Side-chain replacements in a nanobody against a Ruminococcus Lar protein

A tyrosine, set beside a phenylalanine in a short loop between cysteines, marked the site on the target, a Lar family restriction alleviation protein from Ruminococcus. All structures and binding outcomes described here were predicted by computation, and none was measured.

Target sequence: MKNCFYCGGRKVKYQRDAELRVTVKCEKCGSEVSTPYMTEDSARGYWNMKQASLEHAAKRSRKAAAS

Starting nanobody, numbered sequentially along the chain: QVQLVESGGGSVQAGGSLRLSCAASGTTLDDYRMGWFRQAPGKEREGVAALFPLVDLKYYADSVKGRFTVSLDNAKNTVYLQMNSLKPEDTALYYCAAALITGPGNPENVKWNYWGQGTQVTVSA

Co-folded model of the target and the binder:
Amino acid sequence: MKNCFYCGGRKVKYQRDAELRVTVKCEKCGSEVSTPYMTEDSARGYWNMKQASLEHAAKRSRKAAAS
Amino acid sequence: QVQLVESGGGSVQAGGSLRLSCAASGTTLDDYRMGWFRQAPGKEREGVAALFPLVDLKYYADSVKGRFTVSLDNAKNTVYLQMNSLKPEDTALYYCAAALITGPGNPENVKWNYWGQGTQVTVSA
């Protein structure tokens, strides 16, 4: 499980919308990502991918600033 | 360099709705986190909502959860704050801000590089 990029929290919770799609929420700060998936396992994978995408963006920005 | 211009403020009665816009120019928003802040007279500025455009990660302060929604229109390079069920205590000057993504952190620990001029929201009883 990737930590929440917003606050560093380690735990998430899951909610479903009316169409049973899963939203992943950080338990600490409540930041959220809506997913197209209906299972918690797939939604967790989606969450992890999105946190990793933000980590990559951060690395790009730090590298650019160092130049 | 990012330039941010807020619009959409105004006066409404309690229970009403407003939509604020934050038009960004000068760059794409993929490398930025976007934030909405507000400041009432005599109070400290507080974070209201945030969005990471790259991945559509959203955050809301407890005081506005369920009432406010942040969203992005990529074609217009504009972030919106939809405010429903407004209360007199929501009265404030609302600011849009942008911060380059350089690492994790909550709004209190992030250096927000760019700020708009603010747009006034007044909610009467």
């Amino acid at each position: 499980m990737k930590n929440c990029f917003y606050c560093g929290g380690r735990k998430v919770k899951y909610q479903r919308d009316a169409e049973l799609r899963v939203t992943v929420k950080c338990e600490k700060c409540g930041s959220e990502v809506s997913t197209p998936y209906m299972t918690e396992d797939s939604a967790r994978g989606y969450w992890n991918m999105k946190q990793a995408s933000l980590e990559h963006a951060a690395k790009r920005s730090r590298k650019a600033a160092a130049s | 360099q990012v330039q941010l211009v807020e619009s959409g403020g105004g006066s409404v009665q309690a229970g009403g709705s407003l939509r604020l816009s934050c038009a960004a120019s000068g760059t794409t928003l993929d490398d930025y986190r976007m934030g909405w802040f507000r400041q009432a007279p005599g109070k400290e500025r507080e974070g209201v909502a945030a969005l990471f455009p790259l991945v559509d990660l959203k955050y809301y302060a407890d005081s506005v959860k369920g009432r406010f929604t942040v969203s992005l229109d990529n074609a217009k390079n504009t972030v919106y704050l939809q405010m429903n069920s407004l209360k007199p205590e929501d009265t404030a000057l609302y600011y849009c801000a942008a911060a380059l993504i350089t690492g994790p952190g909550n709004p209190e620990n992030v250096k927000w590089n760019y700020w708009g001029q603010g747009t006034q929201v007044t909610v009467s009883a």

At the start, the binder's CDR2 and CDR3 met around that aromatic pair, target F5 and Y6. CDR2 also lay against the target strand around E32 and the helix carrying W47 and L54. Farther along that helix, CDR3 reached target S61 and R62, and binder D31 formed a salt bridge with target R60.

The first variant changed P to M at position 104 and P to I at position 107, where the prolines had rested on target F5 and Y6, respectively. It was predicted to bind better and became the current lead. M104 spanned target F5, C7 and G8, and I107 made a backbone hydrogen bond to Y6, while binder G105 lost its own. Removing the prolines may have let the loop settle differently.

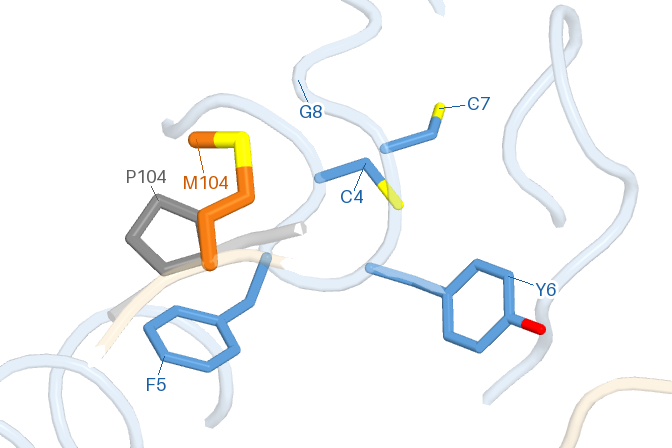
P to M at position 104, with the old side chain gray, the new one orange, and target C4, F5, Y6, C7 and G8 blue. In every panel, a dashed line is a polar contact in that particular model; some don't hold up in repeat predictions, and the text doesn't count them.

Next came E to L at position 108 and N to D at position 113, both without lasting target contact. Predicted affinity decreased. The new residues also stayed off the target, so the contacts did not explain the loss.

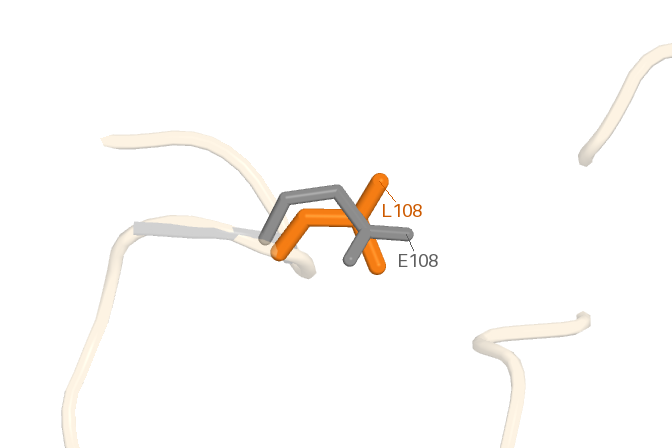
E to L at position 108, with no target residue near enough to draw.

In CDR2, L to I at position 57 was paired with Y to I at position 59. In the current lead, the leucine touched target S31, E32, V33 and W47, and the tyrosine touched Y6. This was a far poorer predicted binder. I57 kept only target V33, while I59 met Y6 and S31. Isoleucine branches closer to the backbone, which may have cost position 57 its reach.

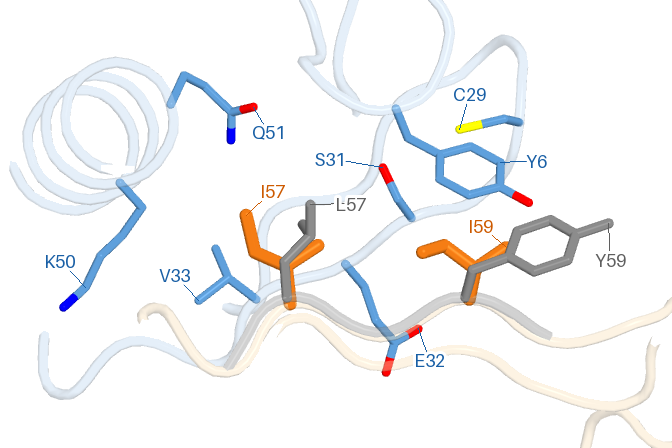
Isoleucine replacements at positions 57 and 59, near target Y6, S31, E32 and V33.

Another variant combined V to Y at position 55 with I to K at position 101. The valine had lain against target K50 and L54, and the isoleucine against F5 and A58, its backbone bonded to S61. Predicted affinity fell sharply, and no reliable binding mode emerged. Extra bulk or a charge on these largely nonpolar surfaces could have been responsible.

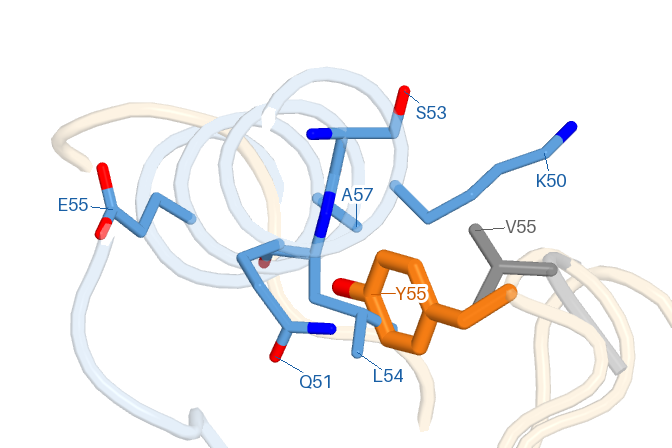
V to Y at position 55, overlaid on the earlier pose beside target K50 and L54.

L to R at position 57 was then tried with M to P at position 104, altering the contacts with the target's strand and W47 and with its F5, C7 and G8. The variant was predicted to bind far worse and could not be placed with confidence. Arginine's charge plausibly suited the space by target V33 and W47 poorly.

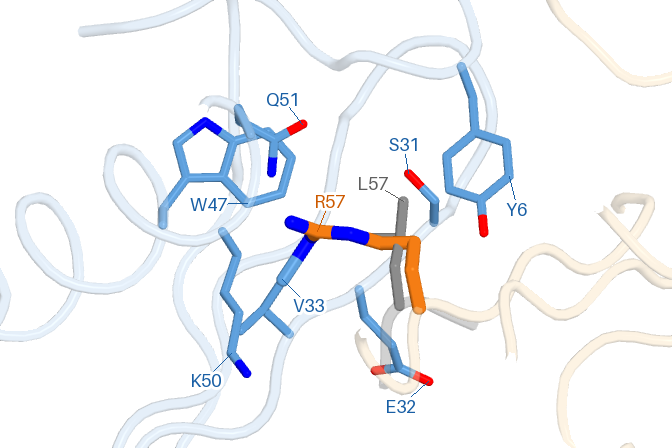
L to R at position 57, near target E32, V33 and W47.

The same two residues were changed again, with L to F at position 57 and M to P at position 104. Predicted affinity dropped steeply. F57 kept leucine's partners and added target C4, Y6, Q51 and L54, while P104 retained only F5. The ring's wider reach may have meant crowding, though its effect was not isolated.

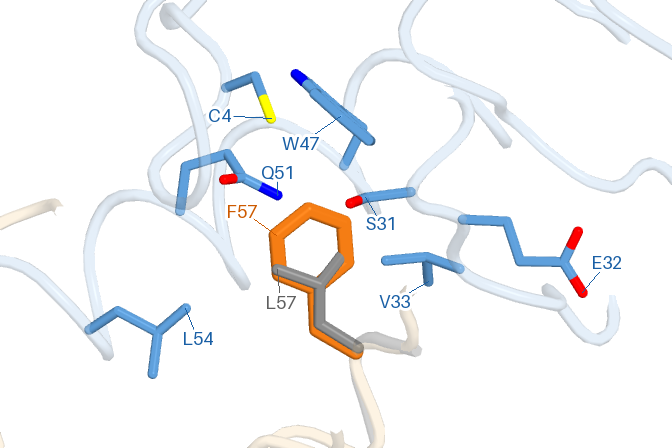
L to F at position 57, among target C4, V33, W47, Q51 and L54.

In CDR3, L to Y at position 100 accompanied G to Y at position 103. The leucine had rested on target S61, and the glycine had grazed F5, A58 and R62. The result was a poorer predicted binder. Y103 leaned on target R62 and binder T102 gained contacts, but Y100 hardly reached S61 and binder M104 lost target C7. The large rings perhaps displaced the loop.

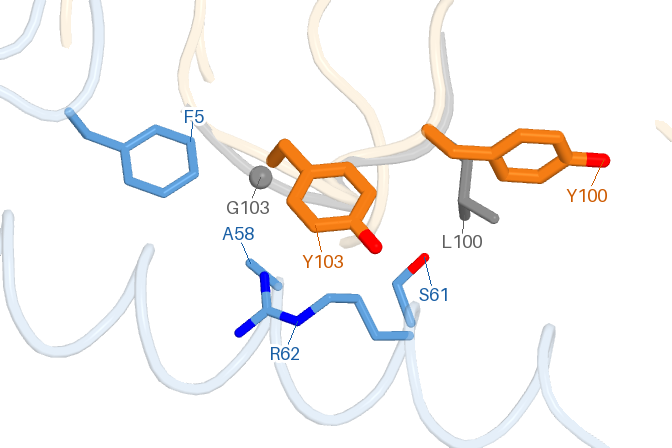
Tyrosine replacements at positions 100 and 103, near target F5, A58, S61 and R62.

I to L at position 101 came with G to D at position 105. The isoleucine had bridged target F5 and A58, while the glycine skimmed F5 and Y6. Predicted affinity decreased greatly. L101 kept target F5 and the bond to S61 but lost A58, and D105 made little contact. Looser packing or an unpartnered charge could account for this.

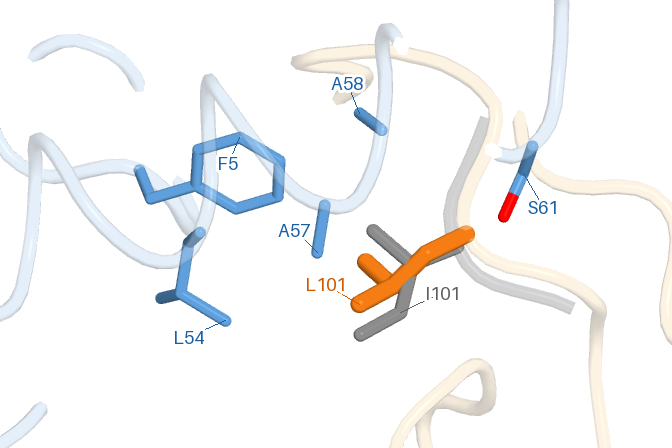
I to L at position 101, beside target F5, A58 and S61.

The next replacements were F to M at position 52, which had contacted target F5, Y6 and L54, and L to P at position 54, which had touched target S53. This variant was a much poorer predicted binder. Its placement was uncertain, but losing an aromatic ring or constraining the backbone might have disrupted CDR2.

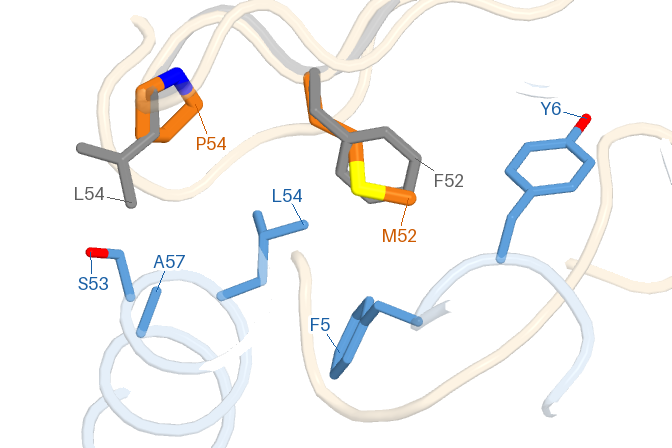
F to M at position 52 and L to P at position 54, near target F5, Y6, S53 and L54.

L to Y at position 54 and Y to F at position 59 changed the residues facing target S53 and Y6. The pair was predicted to bind much worse. Y54 still met target S53, and F59 met Y6 and C29, so the contacts offered no clear reason.

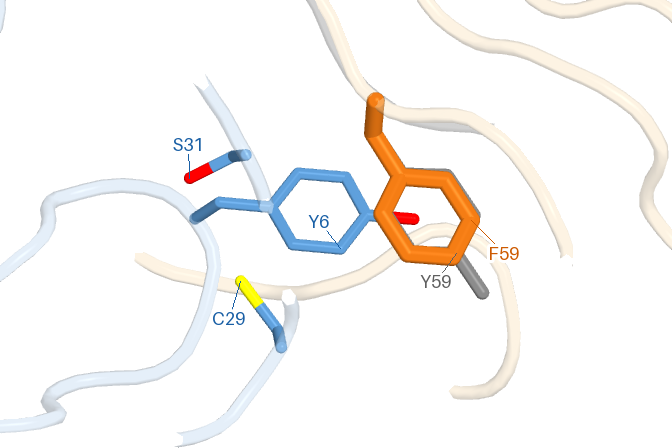
Y to F at position 59, beside target Y6, C29 and S31.

D to E at position 31, the partner of target R60, was combined with L to A at position 57, between the target's strand and W47. Predicted affinity fell a long way. The salt bridge survived, but A57 only brushed target E32 and V33, making lost packing the likelier cause.

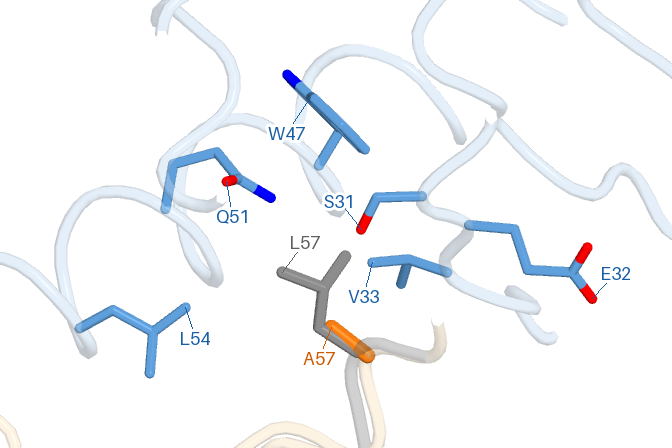
L to A at position 57, near target S31, E32, V33 and W47.

F to Y at position 52 was joined by Y to W at position 59. Both old rings had touched target Y6, and the phenylalanine also F5 and L54. This was a better predicted binder, and both replacements were carried forward. Y52 kept the same partners, while W59 covered target Y6, C29 and S31 and hydrogen-bonded to the C29 backbone. The indole's broad face and NH donor probably helped, although Y52 may have contributed.

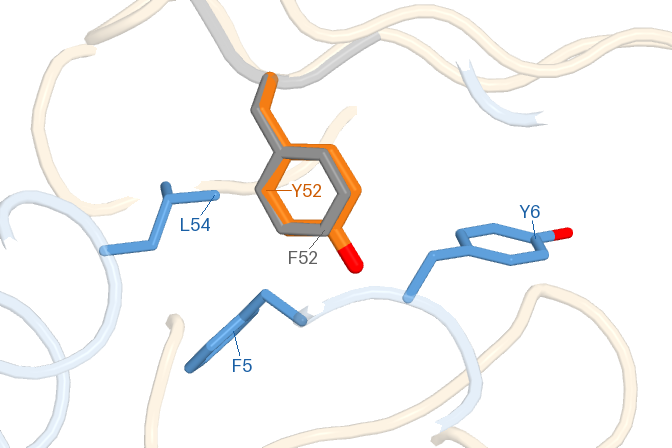
F to Y at position 52, beside target F5, Y6 and L54.

Then came K to R at position 58 and M to P at position 104. The lysine's backbone had paired with that of target E32, and the methionine now lay on F5 and G8. Predicted affinity was essentially unchanged, and the current lead stayed. R58 added a salt bridge to target E32 and a hydrogen bond to S34, while P104 lost G8. Gain and loss may have cancelled, or both may have been small.

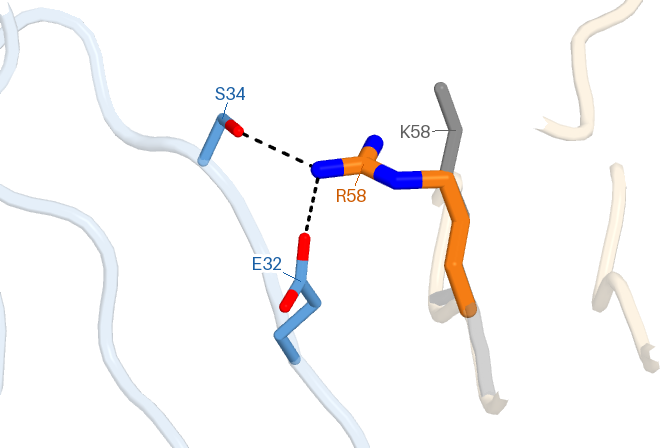
K to R at position 58, with target E32 and S34.

G to P at position 105 and N to F at position 106 altered residues whose backbones bonded to target F5 and Y6, respectively. The variant was predicted to bind far worse. F106 held on to Y6, but P105, lacking an amide hydrogen, lost the bond to F5. Binder L100 and M104 also lost target S61 and G8, suggesting a shifted loop.

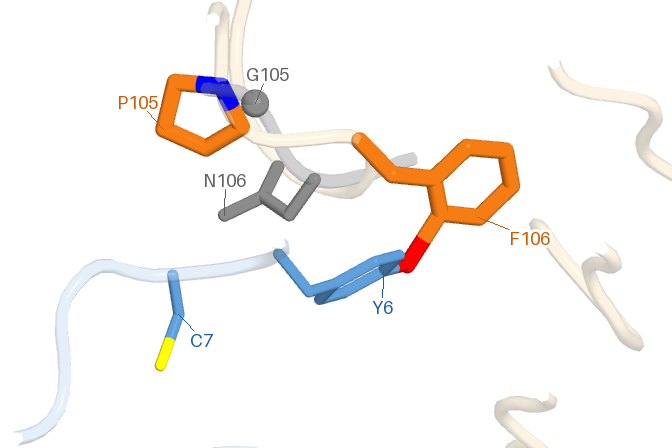
G to P at position 105 and N to F at position 106, near target Y6 and C7.

R to F at position 33 went with W to L at position 59. The arginine had only grazed target F5, whereas the tryptophan engaged Y6, C29 and S31. Predicted affinity decreased sharply, with no dependable structure to inspect. Losing the indole's packing and hydrogen bond was a plausible cause.

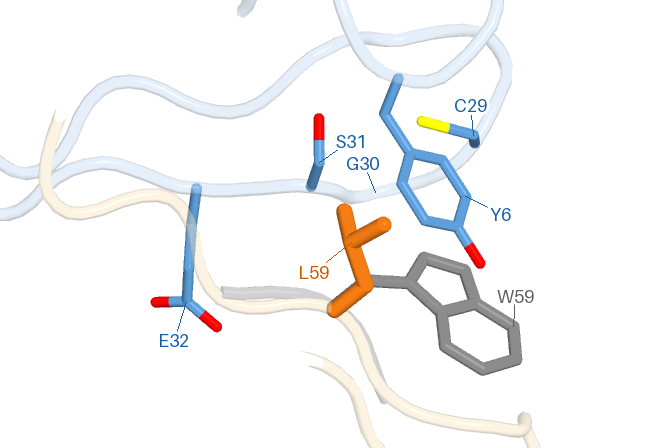
W to L at position 59, overlaid on the earlier pose near target Y6, C29 and S31.

T to V at position 102 was paired with N to R at position 106, where the old residues made backbone hydrogen bonds to target R62 and Y6. Predicted affinity increased, and this variant became the current lead. Both bonds persisted, R106 lay along target C7 as well as Y6, and binder I107 settled against Y6, although binder G105 lost its bond to F5. Broader packing on the target loop may have outweighed that loss.

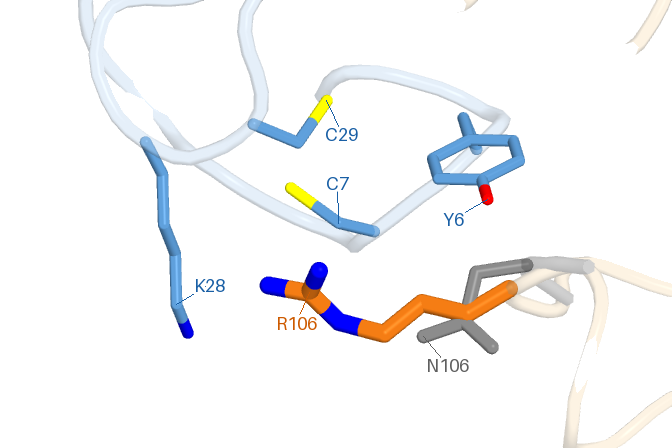
N to R at position 106, near target Y6, C7, K28 and C29.

That variant was the best overall and a far better predicted binder than the start, with a confidently modelled interface. It carried the replacements Y52, W59, V102, M104, R106 and I107.

Final sequence: QVQLVESGGGSVQAGGSLRLSCAASGTTLDDYRMGWFRQAPGKEREGVAALYPLVDLKWYADSVKGRFTVSLDNAKNTVYLQMNSLKPEDTALYYCAAALIVGMGRIENVKWNYWGQGTQVTVSA

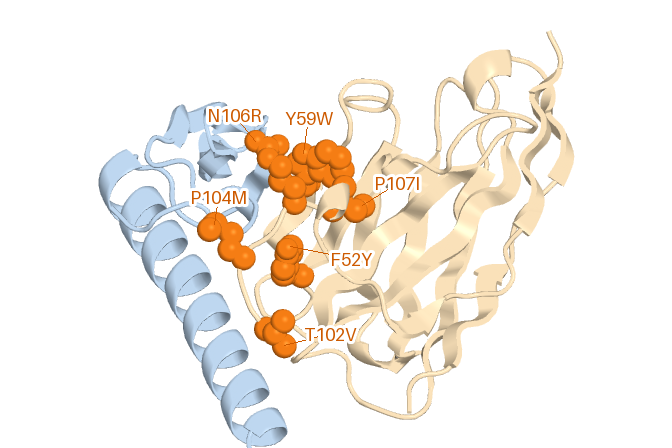
The final complex, with the target pale blue, the binder pale orange and side chains that differ from the start as orange spheres.

Taken together, the predictions favored a binder that enclosed target F5 and Y6, with aromatic rings at positions 52 and 59 and tryptophan at 59 also bonding to the target's C29 backbone. They favored leucine at 57 between the target's strand and helix, and aliphatic residues at binder positions 54, 55, 100 and 101 along that helix. In CDR3, they favored backbone hydrogen bonds to target Y6, S61 and R62, with R106 and I107 against the target loop; the case for methionine at 104 was less clear. Binder D31 kept its salt bridge, and position 58 its backbone pairing.

Because replacements came in pairs, individual preferences remained inferences. With that caution, the predictions argued against shrinking, enlarging, rebranching or charging position 57, removing the rings at 52 or 59, putting tyrosines in place of the aliphatic helix contacts, and replacing glycine at 105 with proline or aspartate.